The target is an integron gene cassette protein from Pseudomonadota.

Target sequence: MEAEDFYKETSIKITLGHLLLAWEVLSDKFSDLQSHDSLSEEERRAIWGLADLLENSLAENGVTEKPQAEWAALISKAKEYMKTVPVDFLE

Starting binder sequence: SSEEEIERFSEKAVMKLRKIVRVGGADPEEGAESLEEFLRMIEESGIDSPLLREVRENAERLLEKAREAIAQ

The two are predicted to dock like this:
């Protein structure tokens, strides 16, 4: 892998249900002000950059701010959806 | 280092504010309660950074907006 290959922009296809659940997991893990993680600065930048991209995609797909109970119900539906995703997709 | 810990806290605060806005922010009472607790946690931390000041200012603005909505 050459150094310039790192600058290549890529595209990833993700379903909205997967996107919702991924954002929920990342935001929960990285919004706890009292928690500590073992990630390096570079690793944190990578993950927080990804979370930002996911949130922008949520906005582009019309996922709006919601009361907590409505959000919880939406996440529960996303979890049920993820049960239908084949395991080989996650490899 | 303390610089690394300050940076980690400030970045987590950005993420926490984004989550407060998206989850519960559509309900002014839930939003205000969450923002008040968030601002209290920031104050109690004693941490000061340019990023955290921006987060605090945004949270204060959002809290004012939520309180105006409650008053209507």
């Amino acid at each position: 892998m050459e150094a310039e290959d790192f600058y290549k922009e890529t595209s990833i296809k993700i379903t909205l249900g997967h996107l919702l659940l991924a954002w929920e997991v990342l935001s929960d893990k990285f919004s706890d002000l009292q928690s500590h993680d073992s990630l390096s600065e570079e690793e944190r930048r990578a993950i927080w950059g990804l979370a930002d991209l996911l949130e922008n995609s949520l906005a582009e797909n019309g996922v709006t701010e919601k009361p907590q109970a409505e959000w919880a119900a939406l996440i529960s539906k996303a979890k049920e959806y993820m049960k239908t995703v084949p395991v080989d997709f996650l490899e | 280092s303390s610089e690394e810990e300050i940076e980690r806290f400030s970045e987590k605060a950005v993420m926490k504010l984004r989550k407060i806005v998206r989850v519960g922010g559509a309900d002014p009472e839930e939003g205000a309660e969450s923002l008040e607790e968030f601002l209290r946690m920031i104050e109690e931390s004693g941490i000061d950074s340019p990023l955290l000041r921006e987060v605090r200012e945004n949270a204060e603005r959002l809290l004012e907006k939520a309180r105006e909505a409650i008053a209507q």

All structures and outcomes described here come from computational prediction, and no affinity was measured.

## Round 1: M15W

M15W, in the binder's first helix, was predicted to be strongly deleterious. Met15 had nestled against the target's Ser27, Phe30, Ser31 and Ala51, whereas the tryptophan variant could not be placed reliably on the target. A site that accommodated a slender, flexible chain probably lacked room for a rigid indole. The starting design remained the incumbent.

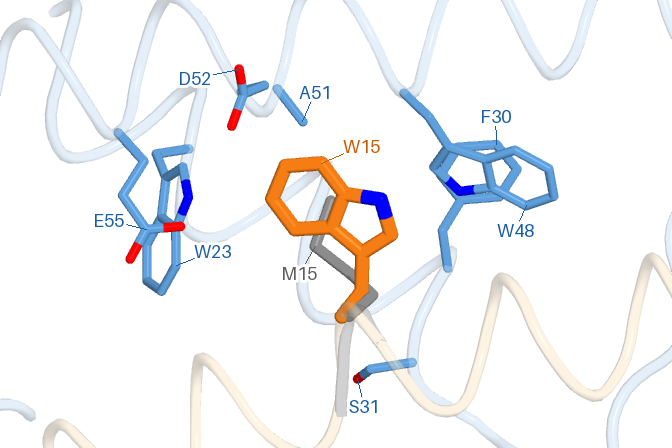
M15W laid onto the earlier design's pose near target Phe30, Ser31 and Ala51, with the old side chain gray, the new one orange and target residues blue. Here and below, any dashes link polar atoms that lie close in one sampled model; the text counts only contacts that most of the models share.

## Round 2: K19R

The modelled interface improved with K19R, also in helix 1. Lys19 had formed salt bridges with the target's Glu24 and Asp28 and a hydrogen bond with Ser27. Arginine kept these and also lay against Asp28, suggesting that its broad guanidinium group covered this acidic patch better. The variant became the incumbent.

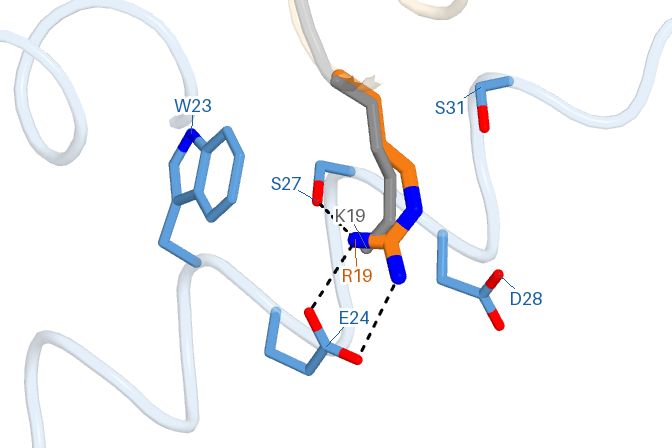
K19R beside target Glu24, Ser27 and Asp28.

## Round 3: R22M

R22M, at the end of helix 1, ranked higher and was carried forward. Arg22 had lain against the target's Trp23 and Trp71, forming a salt bridge with Glu55 and a hydrogen bond to the Val63 backbone. Methionine gave up those polar links, but kept both tryptophans and a main-chain hydrogen bond with target Lys66, and added contact with Thr64. An uncharged, pliable chain apparently suited these aromatic surroundings well enough to outweigh the lost salt bridge.

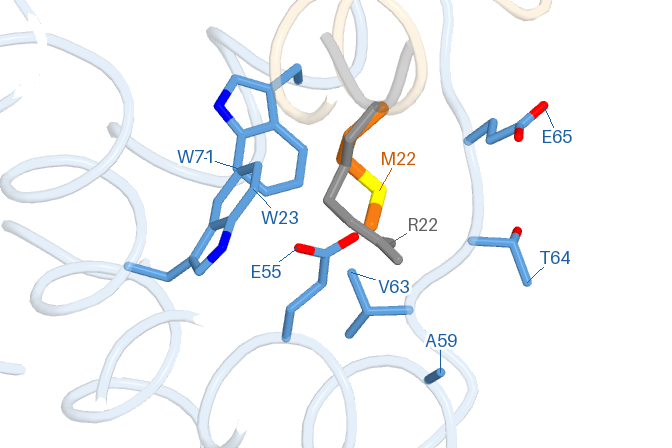
R22M among target Trp23, Glu55, Thr64 and Trp71.

## Round 4: V14A

V14A was predicted to be neutral. Val14, in helix 1, had no consistent partner on the target, while alanine made contact with target Trp48. So small a side chain presumably buried too little surface to matter, and valine stayed.

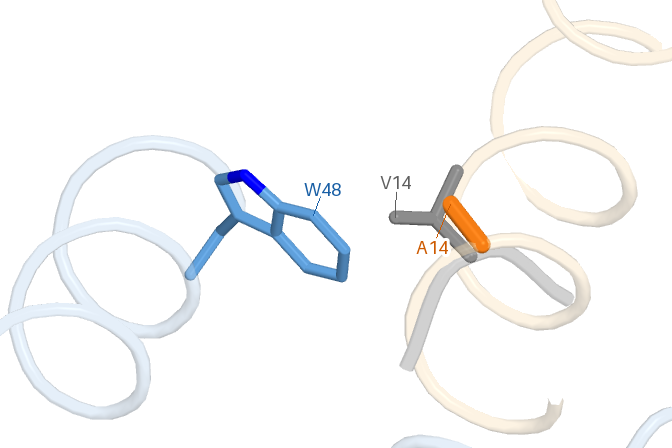
V14A next to target Trp48.

## Round 5: E30A

With E30A in helix 2, the binder was predicted to bind much worse. Glu30 had rested against the target's Gln68 and hydrogen-bonded to its backbone, while alanine only grazed that residue. The carboxylate, a good acceptor for a backbone amide, probably helped anchor this edge of the interface. Glu30 was retained.

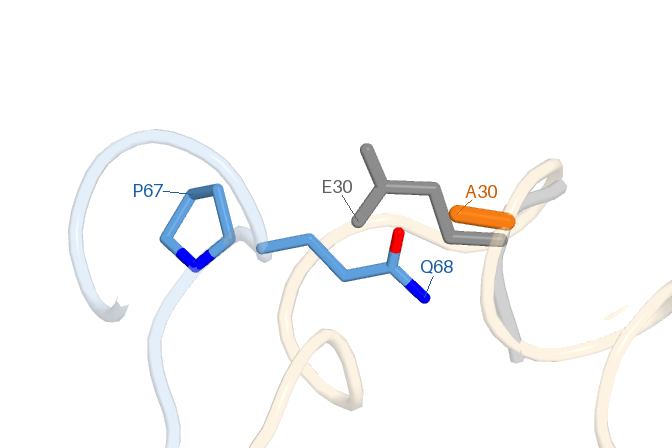
E30A near target Pro67 and Gln68.

## Round 6: F38Y

F38Y ranked level with the incumbent and was not adopted. Phe38, in helix 2, had leaned on the target's Leu33, which tyrosine scarcely reached. That contact seemed able to loosen at little cost, perhaps because the binder's Phe9 and Met41 also covered the leucine.

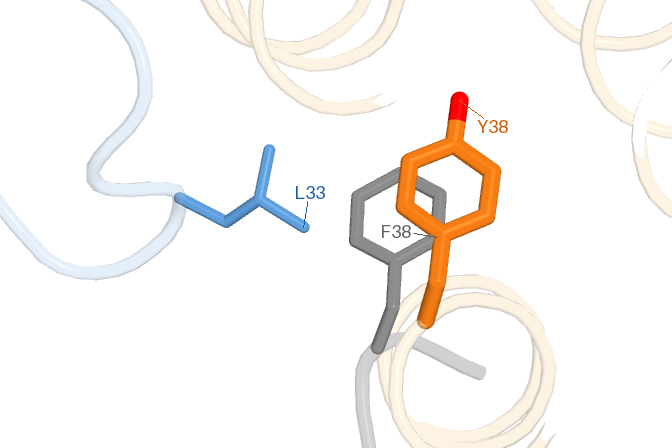
F38Y beside target Leu33.

## Round 7: R8N and E11F

Together, the helix 1 mutations R8N and E11F were predicted to be beneficial, giving a new incumbent. Arg8 had pressed against the target's Arg44, putting positive charges side by side. Asparagine removed that repulsion and hydrogen-bonded to target Ser38 and the Leu39 backbone.

Glu11 had formed a salt bridge with target Arg44 and touched Trp48. Phenylalanine traded the salt bridge for a broad, largely hydrophobic site made by the target's Phe30, Leu39, Arg44, Ile47 and Trp48. Nearby, binder Lys12 exchanged its salt bridge with target Asp37 for a hydrogen bond to that residue's backbone. Both mutations made chemical sense, but this round could not divide the credit between them.

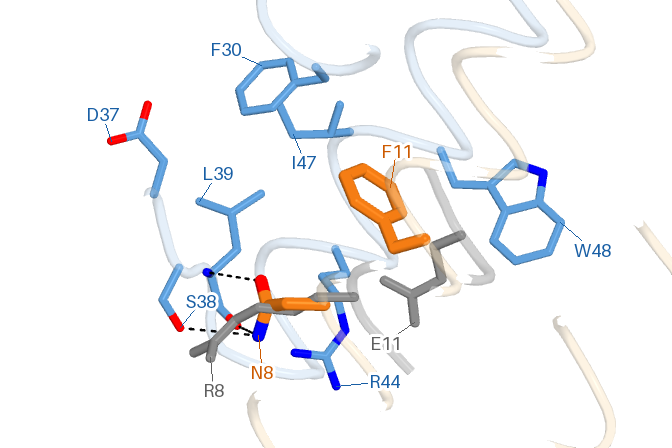
R8N and E11F with target Phe30, Ser38, Leu39, Arg44, Ile47 and Trp48.

## Round 8: E64R

E64R, in helix 3, ranked lower and was discarded. Neither glutamate nor arginine touched the target consistently from this position. The hydrogen bond from binder Asn8 to target Ser38 disappeared, but the contacts did not explain why a charge reversal away from the interface should matter.

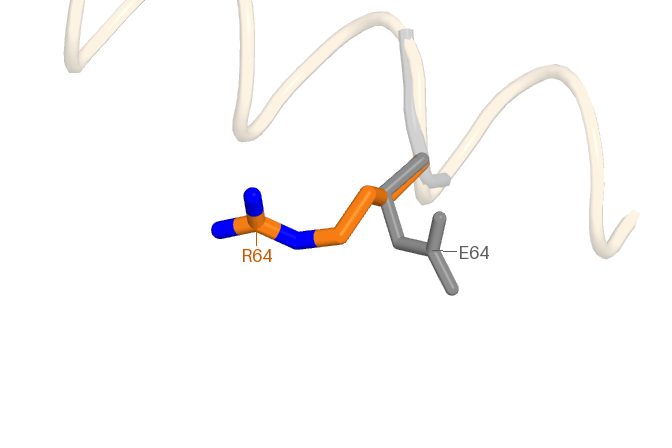
E64R, with no target residue close enough to be drawn.

## Round 9: S34D

S34D was predicted to be harmless, though no help. Ser34, in helix 2, had only brushed the target's Gln68, and aspartate formed a hydrogen bond with it. Such a bond may gain little when it merely replaces bonds to water. The incumbent kept its serine.

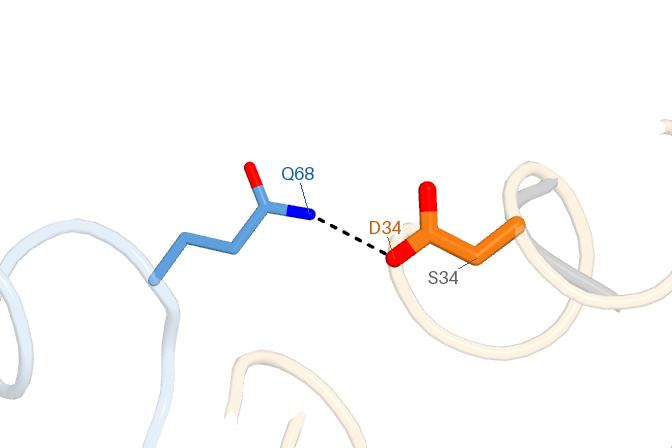
S34D next to target Gln68.

## Round 10: F11R

The modelled interface deteriorated sharply with F11R. Of the target residues surrounding Phe11, arginine held on to Trp48 alone, losing Phe30, Leu39, Arg44 and Ile47. Binder Asn8 also left target Ser38 and Leu39 for Arg44. A positive charge was probably a poor match for a hydrophobic site already bordered by an arginine, and Phe11 stayed.

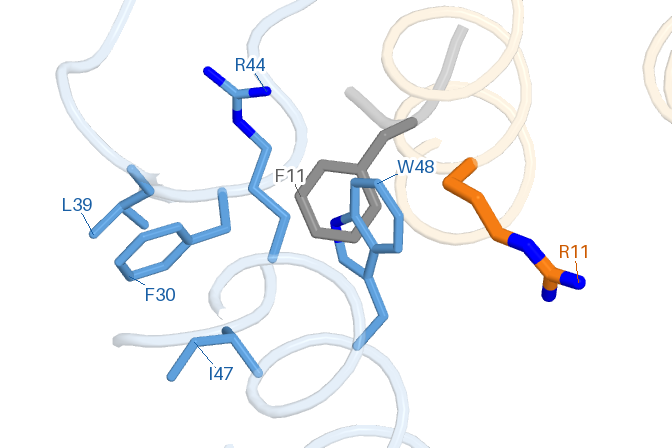
F11R amid target Phe30, Leu39, Arg44, Ile47 and Trp48.

## Round 11: F11V

F11V was predicted to be harmful, though less so than arginine, and was also rejected. Valine likewise reached only the target's Trp48, and binder Asn8 again lost target Ser38 and Leu39. Hydrophobicity alone therefore seemed insufficient at position 11: the site appeared to need the size and reach of the phenyl ring.

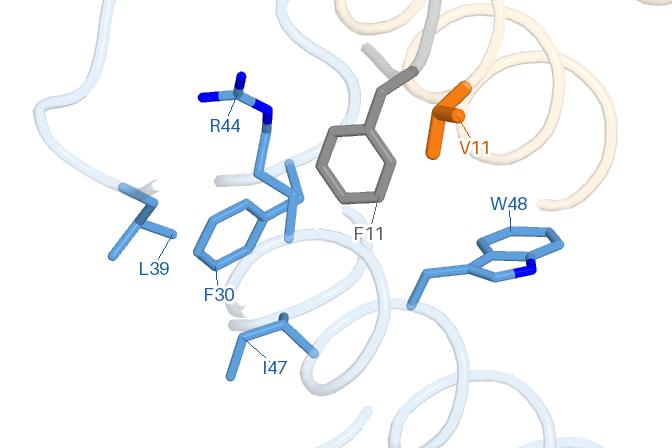
F11V with target Phe30, Leu39, Arg44, Ile47 and Trp48.

## Round 12: A26Y

A26Y, in the loop after helix 1, ranked below the incumbent. Tyrosine met the same target residues as alanine had, namely Glu65, Lys66 and Pro67. The unchanged contacts offered no clear explanation, although a bulky ring may have fitted awkwardly where the two loops met. Alanine was kept.

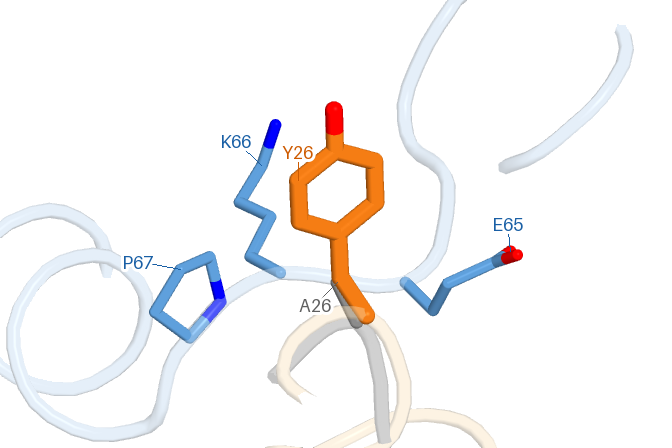
A26Y against target Glu65, Lys66 and Pro67.

## Round 13: K12A

K12A was predicted to be highly deleterious and was dropped. From helix 1, Lys12 had donated hydrogen bonds to the backbone of the target's Ser35 and Asp37. Alanine could only touch Leu33, and binder Asn8 lost its hold on target Ser38 and Leu39. The lysine's ammonium group probably secured this target loop through its carbonyl oxygens, which a methyl group could not do.

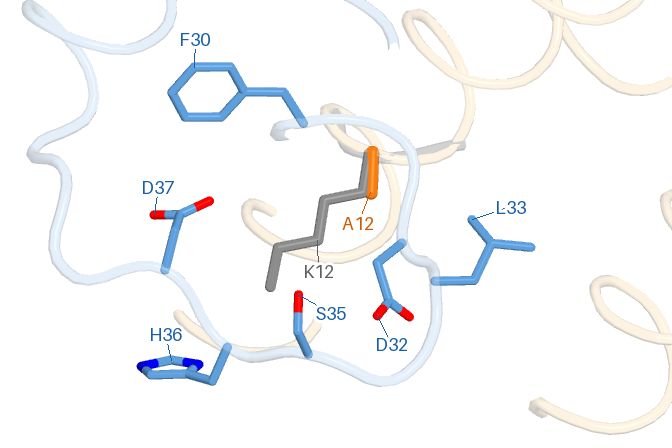
K12A near target Leu33, Ser35 and Asp37.

## Round 14: F9I and K12E

Combining F9I and K12E in helix 1 gave a design that ranked far lower, so neither was kept. Ile9 preserved the phenylalanine's contact with target Leu33 and added Gln34. Glu12 lost the lysine's bonds to the Ser35 and Asp37 backbone, instead hydrogen-bonding to the target's His36 and the backbone of Asp32, Leu33 and Gln34. This brought its negative charge close to that of Asp32, and binder Asn8 again lost target Ser38 and Leu39.

The new hydrogen bonds did not rescue the design. Given the K12A result, losing the lysine was a plausible cause, but a contribution from F9I could not be excluded.

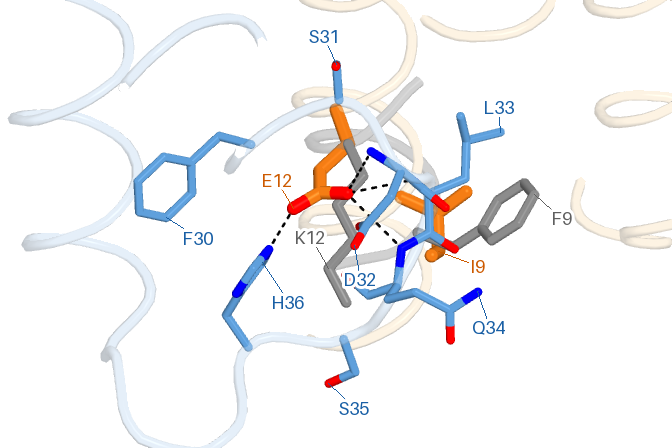
F9I and K12E along target Asp32, Leu33, Gln34, Ser35 and His36.

## Round 15: M22H and V23I

The pair M22H and V23I, where helix 1 runs into the loop, was predicted to bind far worse. His22 kept contact with target Trp23 and the main-chain bond to Lys66, and gained a hydrogen bond to Glu55, but lost Thr64 and Trp71. Ile23 still touched the target's Gln68 and Trp71 but, unlike valine, missed Trp23. Farther away, binder Asn8 lost its bonds to target Ser38 and Leu39.

As with Arg22, a polar link to Glu55 came with a lower rank than methionine achieved. Poorer packing around the tryptophans was a possible reason, though neither mutation was tested alone. The incumbent stood.

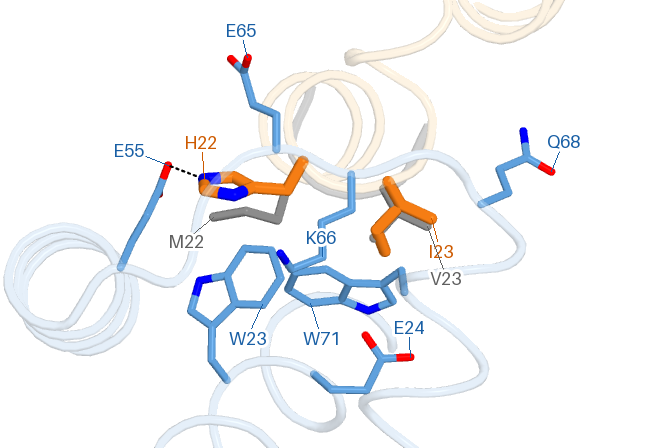
M22H and V23I near target Trp23, Glu55, Gln68 and Trp71.

## Round 16: A13S and L51Y

A13S with L51Y was predicted to be very harmful, and both were discarded. In helix 1, Ala13 had skimmed the target's Leu33, and serine made no lasting contact. In helix 3, Tyr51 lay against target Trp48 as leucine had. Elsewhere, binder Asn8 lost its hydrogen bond to target Ser38, binder Val23 lost target Trp23, and binder Met41 lost target Gln34.

These scattered changes hinted at a disturbance in the binder's own packing, but the local contacts neither explained so large a drop nor singled out one mutation.

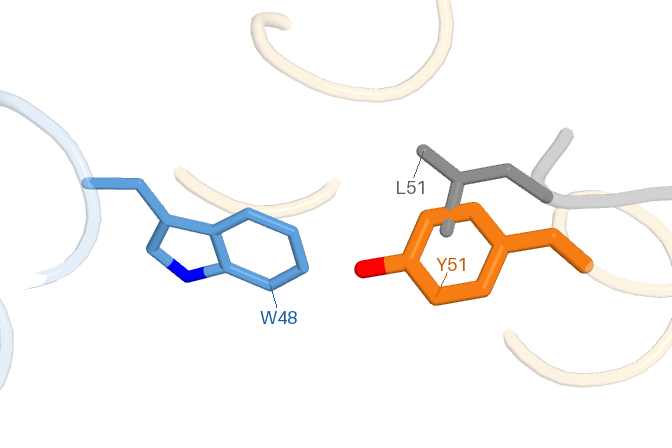
L51Y beside target Trp48.

## Round 17: K12R

K12R was predicted to be neutral, and lysine remained. Arginine preserved the hydrogen bonds to the backbone of target Ser35 and Asp37, added another to that of Asp32, and lay against Ser35. Taken with the alanine and glutamate variants, this suggested that the loop needed a long, positively charged donor, with either basic residue able to serve.

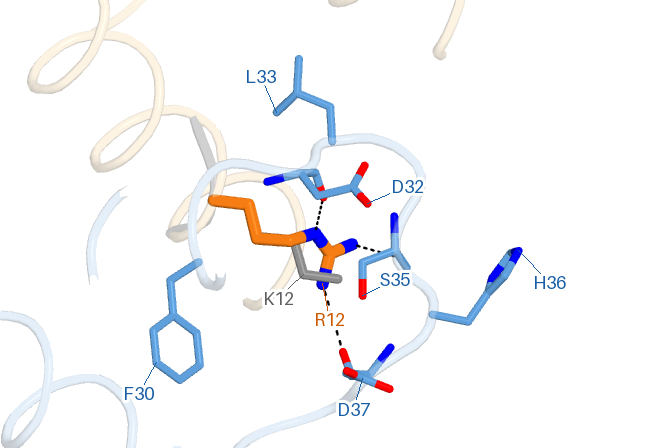
K12R with target Asp32, Ser35 and Asp37.

## Round 18: K16T

K16T ranked far lower and was not carried forward. Lys16, in helix 1, had rested against the target's Ser31, and the threonine variant yielded no trustworthy binding geometry. That modest contact hardly accounted for the loss. Threonine's β-branching may have unsettled the helix, or the lysine's charge may have mattered near the target's acidic surface.

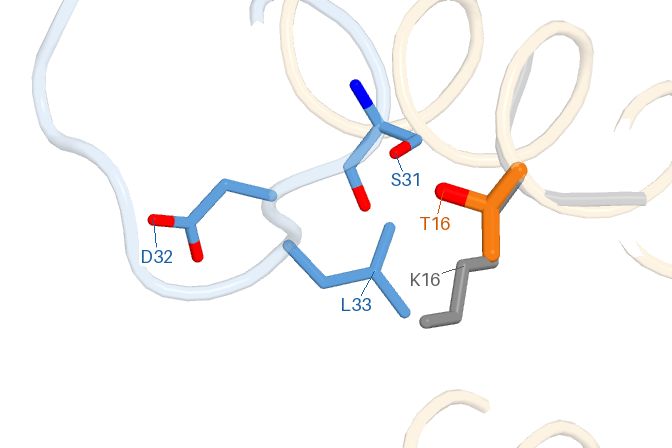
K16T laid onto the earlier design's pose, near target Ser31, Asp32 and Leu33.

## What this target wants from a binder

The best design was the incumbent established in round 7, carrying R8N, E11F, K19R and R22M. It ranked far higher than the start, and its interface was predicted with confidence.

Final binder sequence: SSEEEIENFSFKAVMKLRRIVMVGGADPEEGAESLEEFLRMIEESGIDSPLLREVRENAERLLEKAREAIAQ

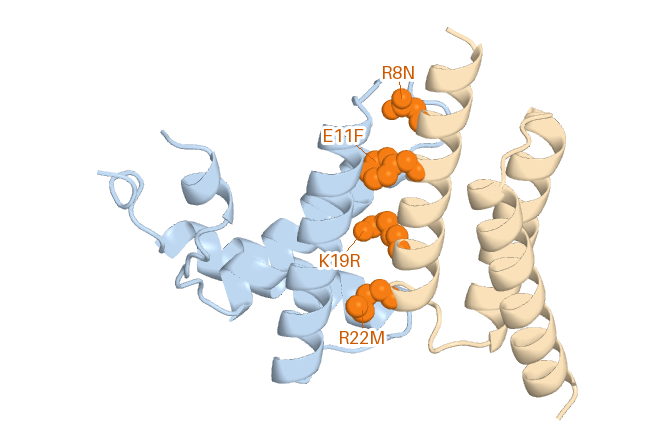
The final complex, with the target pale blue, the binder pale orange and side chains that differ from the start shown as orange spheres.

The predictions favored an interface carried mainly by helix 1, with hydrophobic side chains matched to their sites. Binder position 11 did best with phenylalanine, reaching the target's Phe30, Leu39, Ile47 and Trp48. Position 15 preferred methionine to bulky tryptophan, and position 22 favored methionine against target Trp23 and Trp71.

Among the binder's polar residues, the models favored lysine or arginine at 12 for the backbone of target Ser35 and Asp37, arginine at 19 for the acidic patch at Glu24 and Asp28, and glutamate at 30 for the Gln68 backbone. Lysine at 16 was worth keeping, although the reason was unclear. Asparagine at 8 avoided repulsion with target Arg44, and its bond to Ser38 vanished in many lower-ranked variants, but its own contribution was never isolated.

The predictions argued against a small or positively charged residue at 11, alanine at 12 or 30, threonine at 16 and tyrosine at 26. Positions 14, 34 and 38 tolerated the substitutions tried without benefit, whereas arginine at 64 was unfavorable despite lying outside the interface. An extra hydrogen bond did not by itself raise a design's rank, and giving up a salt bridge for a better hydrophobic fit could be worthwhile in the models.